Student: A tryptophan sits on a strand at the binding site of this target, the molybdopterin synthase catalytic subunit from a Phycisphaerae bacterium. My binder is a nanobody, numbered sequentially rather than by an antibody scheme.

Target: MTIEPVIDVGLERRPVMLLTRAHSAGAGAECSFLGITRPEEHPEHGELICLEYEAHEPMAQQELRSIAEFAAERWSLLSVRLHHALGRVPVGQASVVIQVHSRHRAESFEACRWLIDELKSRVPIWKQECWERSSSWKSGVPLQTTPDSTDCQT

Starting design: QVQLVESGGGLVQAGGSLRLSCAASGIISSLGKMGWYRQAPGKERELVAGIIIVTGSTYYADSVKGRFTISRDNAKNTVYLQMNSLKPEDTAVYYCAANDLLDGYKTYWGQGTQVTVSS

Predicted complex (target, then binder):
Amino acid sequence: MTIEPVIDVGLERRPVMLLTRAHSAGAGAECSFLGITRPEEHPEHGELICLEYEAHEPMAQQELRSIAEFAAERWSLLSVRLHHALGRVPVGQASVVIQVHSRHRAESFEACRWLIDELKSRVPIWKQECWERSSSWKSGVPLQTTPDSTDCQT
Amino acid sequence: QVQLVESGGGLVQAGGSLRLSCAASGIISSLGKMGWYRQAPGKERELVAGIIIVTGSTYYADSVKGRFTISRDNAKNTVYLQMNSLKPEDTAVYYCAANDLLDGYKTYWGQGTQVTVSS
């Protein structure tokens, strides 16, 4: 008897988080990955405030499901959760979460790494940096330092 | 590290066609996606079309589907946007964009090229 893998993919209009419930049906391993917005400082633009994500949502949703289903089959995963944030993700918060469960640890490690690499290369999600003094994505104008110009505020 | 140079913008009558080009140079071996955004006056920048380099898969905004075609010349590291059946609402500055897989998903932008569609 084969239990179908639990596939949970999505785009969320908020930073993402780990799901704290463990999958218990036959799982001997869980591997999780969080992509977190790092603090950064730019000599001209100040501190990084957030990353802002945009996607071609129909294709992004389809590709997230496609890579999750492929991984579940290839590594016989019990579950795959794959979510990406859209909109603003402040410094310290997560833009992407991957959680996989498998019978043995090797499959979880391999699938989790493969999933983040495939997400980055195949899924049509774009990011823009939002700095204290400028945003290079929203303006379409070369970044400039001005005392009164901020494109990204909390 | 990556430089994007657009060309091919201009003034065209409604129903006409234009072809935009975006040549990528610099350290380009790790680019994962290339595409086109546009920004009309008073509007936010919107994704128009994109291509996934490793698979060649393409995608389009609903507003341009069937009228615009994105393609890539791998030998020249150039991406094209063929724009057919142009409408006045296609008037915008068009920006080439590219995404680097190794440098933290950094997005590179061109300087933009103006497309004006007269009625």

Tutor: That is the target's W126, contacted by the binder's K33, Y37, Y59 and several CDR3 residues. Nearby, target residues L119 to R122 are helical, and V123 and P124 lead into the strand. Every structure and binding effect here is computed by a model, not measured.

Student: The first trial is G35W+Y105W. In CDR1, G35 grazes target W126, while Y105 in CDR3 rests against target K120 and K127. Does the pair help or hurt?

Tutor: It hurts badly in the prediction, so the start remains the working design. The model finds no reliable placement for the binder. A tryptophan may not fit where glycine was, but this trial cannot separate the substitutions.

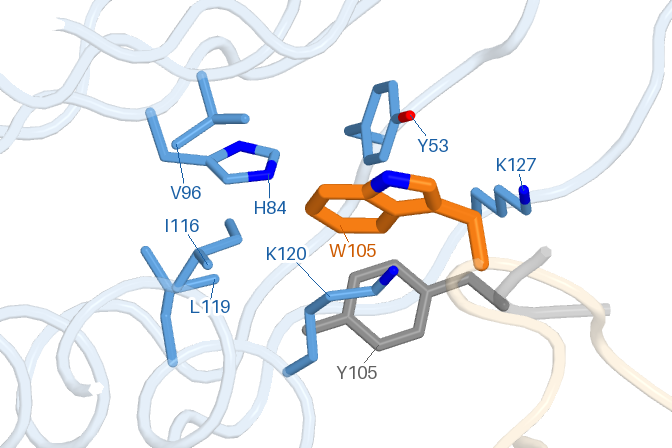
Y105W near target Y53, K120 and K127, with the old side chain gray, the new one orange and target residues blue. Here and below, any dashes link polar atoms that lie close in one sampled model; the discussion ignores those that don't recur across predictions.

Student: S57 in CDR2 only brushes target M59. Is the S57L variant going to bind worse?

Tutor: Yes, it is predicted to, and we drop it. The leucine reaches target E63, and binder Y37 gains a hydrogen bond to target E54. A greasy group beside a carboxylate may be a poor match, but the contacts give no clear explanation.

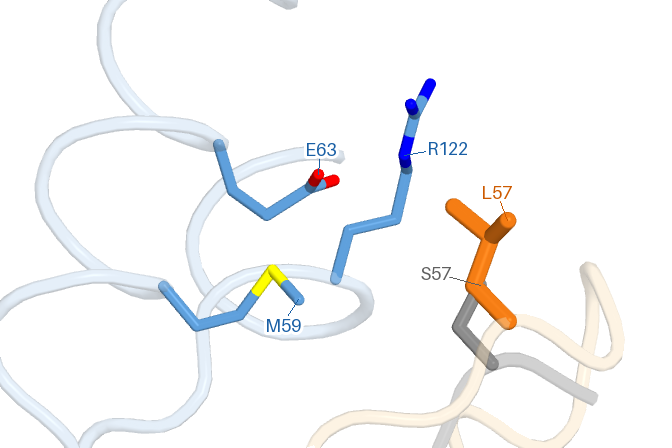
S57L with target M59, E63 and R122.

Student: N99 in CDR3 lies against target W126. Up, down or flat: how does N99M affect binding?

Tutor: Up, by prediction, and it joins the working design. Methionine touches both W126 and K127 on the target. The binder shifts, its K33 bonding to the backbone of target I125 while its A97 and T107 leave W126. A flexible, nonpolar chain probably suits the indole ring better than a polar amide does.

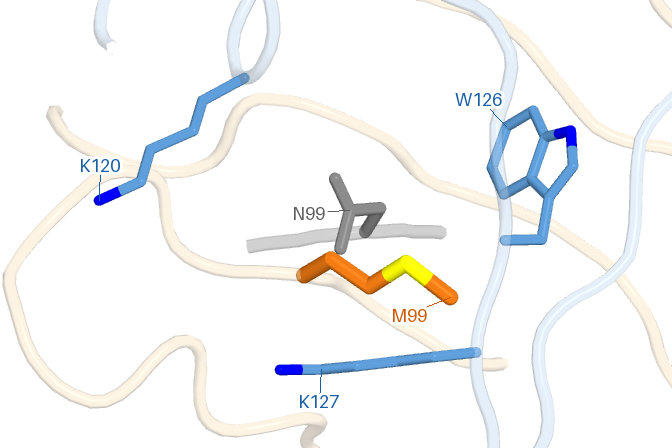
N99M with target K120, W126 and K127.

Student: K33 in CDR1 now hydrogen-bonds to the backbone of target V123 and I125 and leans on W126. The backbone of binder Y105 bonds to target K127. Does K33I+Y105F make the binder stick better?

Tutor: No, modelled binding is far worse, and we keep neither. The binder docks differently, with I33 against target H56, M59, P124 and W126, and F105 against E54 and W126. Isoleucine cannot make lysine's hydrogen bonds, a plausible cause, although both positions change together.

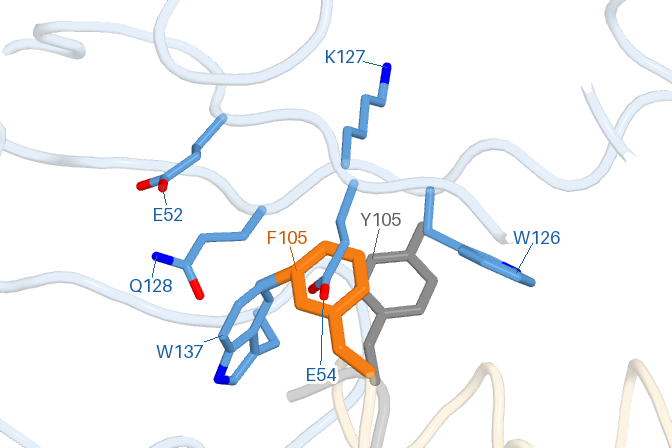
Y105F with target E54, W126 and K127, the old binder laid onto the new pose.

Student: Take Y105W alone, at that same residue bonded to target K127. Does the binder attach better than before?

Tutor: No, about as before in the model, so tyrosine stays. The tryptophan lies against target Y53, K120 and K127, but the backbone bond is gone, perhaps offsetting the extra packing. This tolerance casts suspicion on G35W in the first trial, though the background differs.

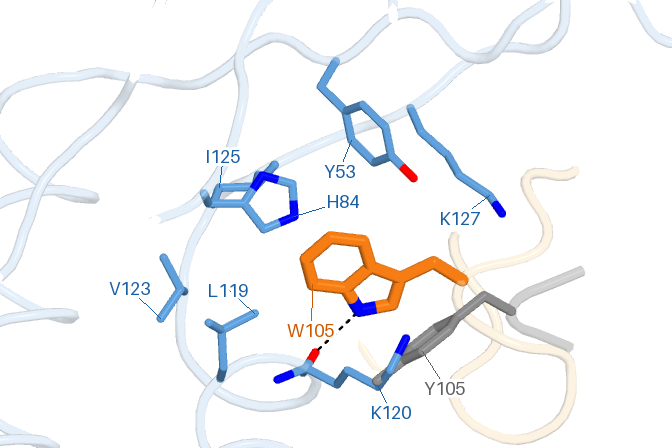
Y105W with target Y53, K120 and K127.

Student: In CDR2, G50 skims target W126, and Y59 sits against target A55 and H56. Does G50P+Y59G help or hurt?

Tutor: It is predicted to hurt and is set aside. The binder moves, proline meets target H56 and P124, and the new glycine hardly reaches H56 and M59. Losing the aromatic ring could cost packing, or proline could strain the backbone; we cannot tell which.

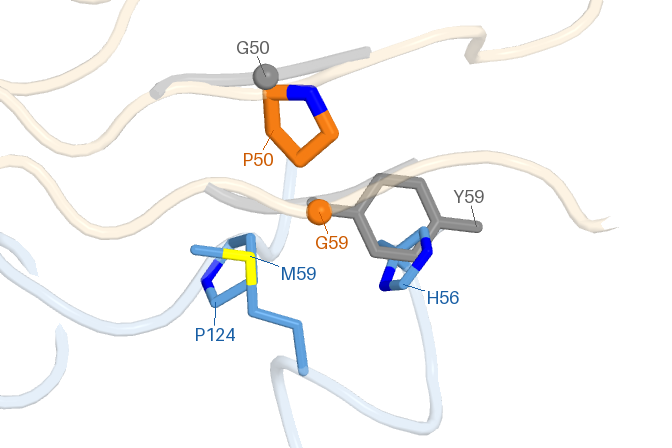
G50P+Y59G with target H56, M59 and P124, the old binder laid onto the new pose.

Student: L101 in CDR3 rests on target K120 and S121. Will L101F bind worse?

Tutor: No, about equally by prediction, and leucine stays. Phenylalanine covers the same residues, suggesting that this patch of helix accepts either hydrophobic side chain without rewarding the larger.

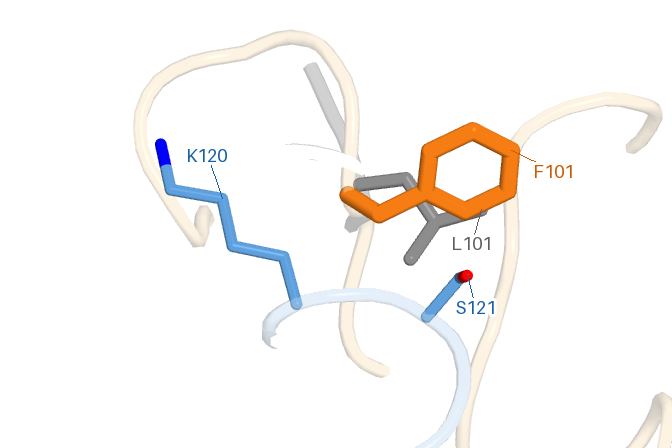
L101F with target K120 and S121.

Student: G32 in CDR1 has no consistent contact with the target. Up, down or flat for G32S?

Tutor: Computed binding goes up, so the working design now carries G32S+N99M. Serine only grazes target K120 and S121, but the binder shifts. Its R45 forms a salt bridge with target E54 and its Y59 meets target M59 and P124, while its K33 loses the bond to I125. The benefit may be indirect, with serine restraining a loop that glycine leaves flexible.

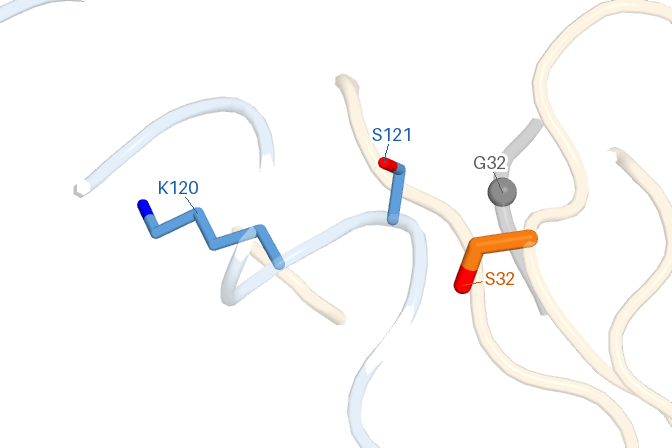
G32S with target K120 and S121.

Student: With S32 lightly touching target K120 and S121, and A98 in CDR3 lightly touching W126, does S32E+A98G make it stick better?

Tutor: No, predicted binding is much worse, and both are discarded. Glutamate presses on target S121, and glycine has no lasting contact. The binder shifts, losing its R45 salt bridge and the packing of its Y37 on W126. Crowding at the helix or a looser CDR3 could each be responsible.

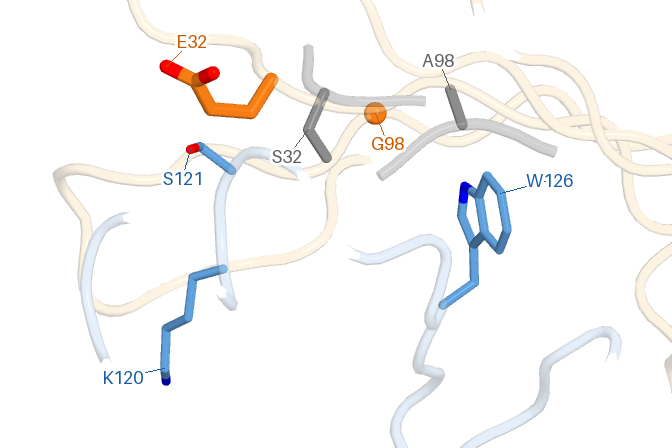
S32E+A98G with target K120, S121 and W126.

Student: M99 lies against target W126. After M99I, does the binder attach better?

Tutor: No, less well in the model, so methionine stays. Isoleucine still touches W126, but the binder moves and loses both the R45 salt bridge and the bond from its Y60 backbone to target H56. Being nonpolar seems insufficient here; methionine's unbranched shape probably matters too.

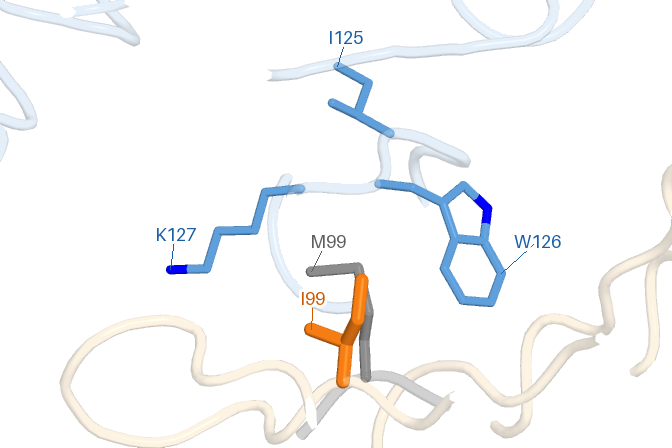
M99I with target I125, W126 and K127.

Student: S57 still just brushes target M59. Does S57T help or hurt?

Tutor: The prediction is that it hurts, and serine stays. Threonine makes fuller contact with M59, which does not explain the decline. Since leucine also fares worse, the position may simply prefer a small side chain.

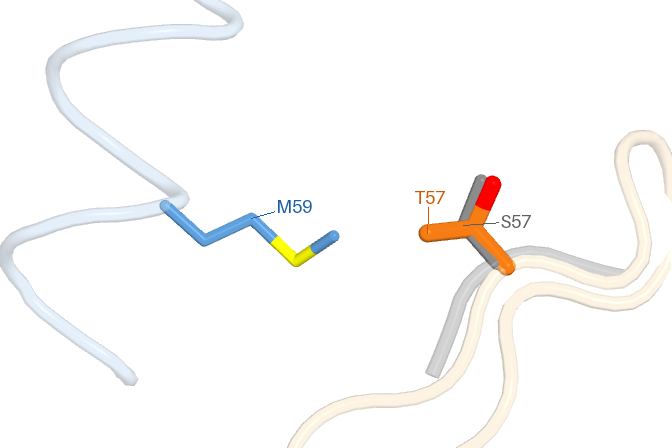
S57T with target M59.

Student: K33 now bonds to the backbone of target K120 and V123 and leans on W126. Y105 lies against target K120 and K127, with its backbone bonded to K127. Is K33R+Y105W going to bind worse?

Tutor: No, it is predicted to bind better, and both enter the working design. Arginine keeps lysine's contacts and adds a bond to the backbone of target I125. Tryptophan nestles against target Y53, L119, K120 and I125, bonds to the K120 backbone and retains the K127 bond. Arginine's broad guanidinium group is well suited to bridging backbone carbonyls. Y105W alone is neutral on an earlier background, but K33R is not tested alone, so the credit belongs to the pair.

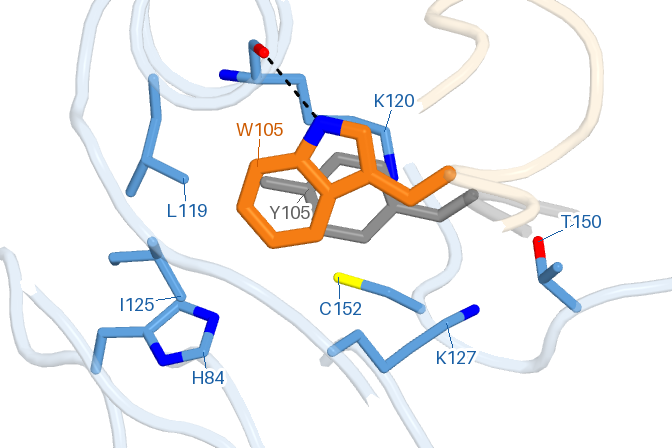
Y105W with target L119, K120, I125 and K127.

Student: M34 in CDR1 has only glancing contact with target W126. Is M34I up, down or flat?

Tutor: Flat by prediction, and it is not carried forward. Isoleucine is just as marginal to W126, although binder Y37 picks up target W137. This side chain probably faces mostly into the nanobody's core.

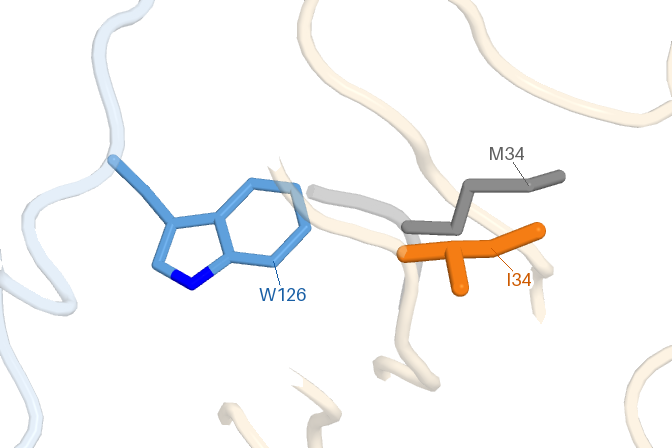
M34I with target W126.

Student: G104 in CDR3 hydrogen-bonds through its backbone to target K127. Does G104R make the binder stick better?

Tutor: No, the predicted result is far worse, so glycine stays. No dependable binding arrangement emerges. The loop may need glycine's small size or unusual backbone angles, and a positive charge near the target's lysines could add to the trouble.

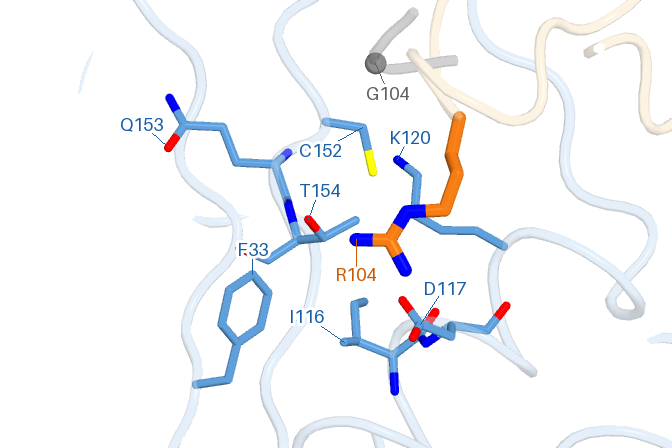
G104R with target I116, D117 and K120, the variant laid onto the earlier design's pose.

Student: I52 in CDR2 sits against target R122 and P124. Does the binder attach better after I52V?

Tutor: No, it is expected to attach less well, and we keep isoleucine. Valine holds those contacts and also touches W126, but the binder shifts, its R45 leaving target Q128 and its Y60 losing the bond to H56. Isoleucine's extra carbon may maintain the spacing that those distant contacts need.

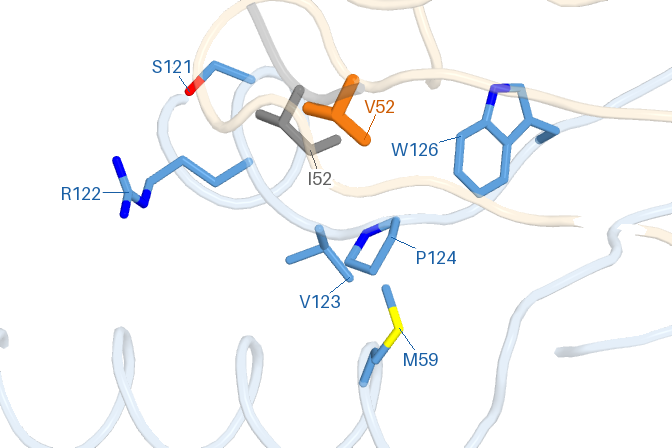
I52V with target R122, P124 and W126.

Student: R33 bonds to the backbone of target K120, V123 and I125 and lies against W126. Does R33G help or hurt?

Tutor: It hurts severely in the model and is rejected. The binder has no convincing position on the target. Glycine removes both the hydrogen-bonding tip and the chain that rests on W126, so either loss could matter.

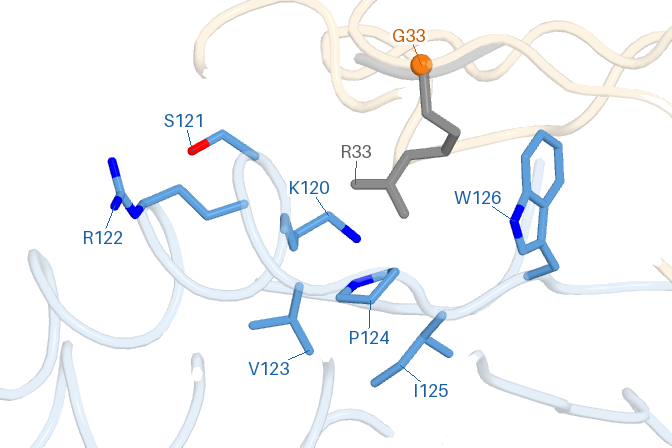
R33G with target K120, V123, I125 and W126, the variant laid onto the earlier design's pose.

Student: What about R33V, replacing the same arginine with its backbone bonds and W126 contact? Will it bind worse?

Tutor: Yes, far worse by prediction, again without a trustworthy placement, so arginine stays. A short hydrophobic group is no substitute. Together with glycine, and isoleucine in its paired trial, this suggests that the position needs reach and hydrogen-bond donors.

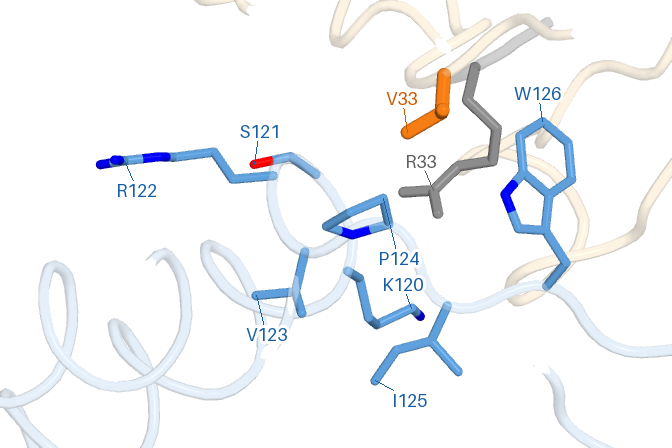
R33V with target K120, V123, I125 and W126.

Student: Which design comes out best overall?

Tutor: The one carrying G32S+K33R+N99M+Y105W. It is predicted to bind far better than the start, with a confidently modelled interface.

Final design: QVQLVESGGGLVQAGGSLRLSCAASGIISSLSRMGWYRQAPGKERELVAGIIIVTGSTYYADSVKGRFTISRDNAKNTVYLQMNSLKPEDTAVYYCAAMDLLDGWKTYWGQGTQVTVSS

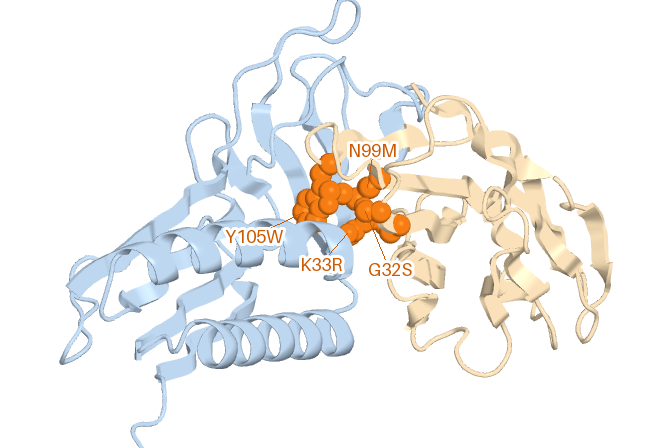
The final complex, with the target pale blue, the binder pale orange and the side chains that differ from the start as orange spheres.

Student: So what does this target want from a binder?

Tutor: The predictions favor surrounding target W126 while hydrogen-bonding to the backbone beside it. Binder position 33 wants a long donor, with arginine in the best design reaching K120, V123 and I125. Position 99 wants a flexible, unbranched, nonpolar chain against W126, alongside binder Y37, L47, Y59 and A97. Tryptophan at 105, paired with R33, fits against target Y53, L119, K120 and I125, while binder G104, W105 and T107 bond to target K127.

Around that core, the predictions favor serine at binder positions 32 and 57 and isoleucine at 52, and accept leucine or phenylalanine at 101. They argue against short side chains at 33, isoleucine at 99, arginine at 104 and, less certainly, bulk at 35 or losing the ring at 59. Extra contact alone is a poor guide, since several variants touch more of the target yet are predicted to bind worse.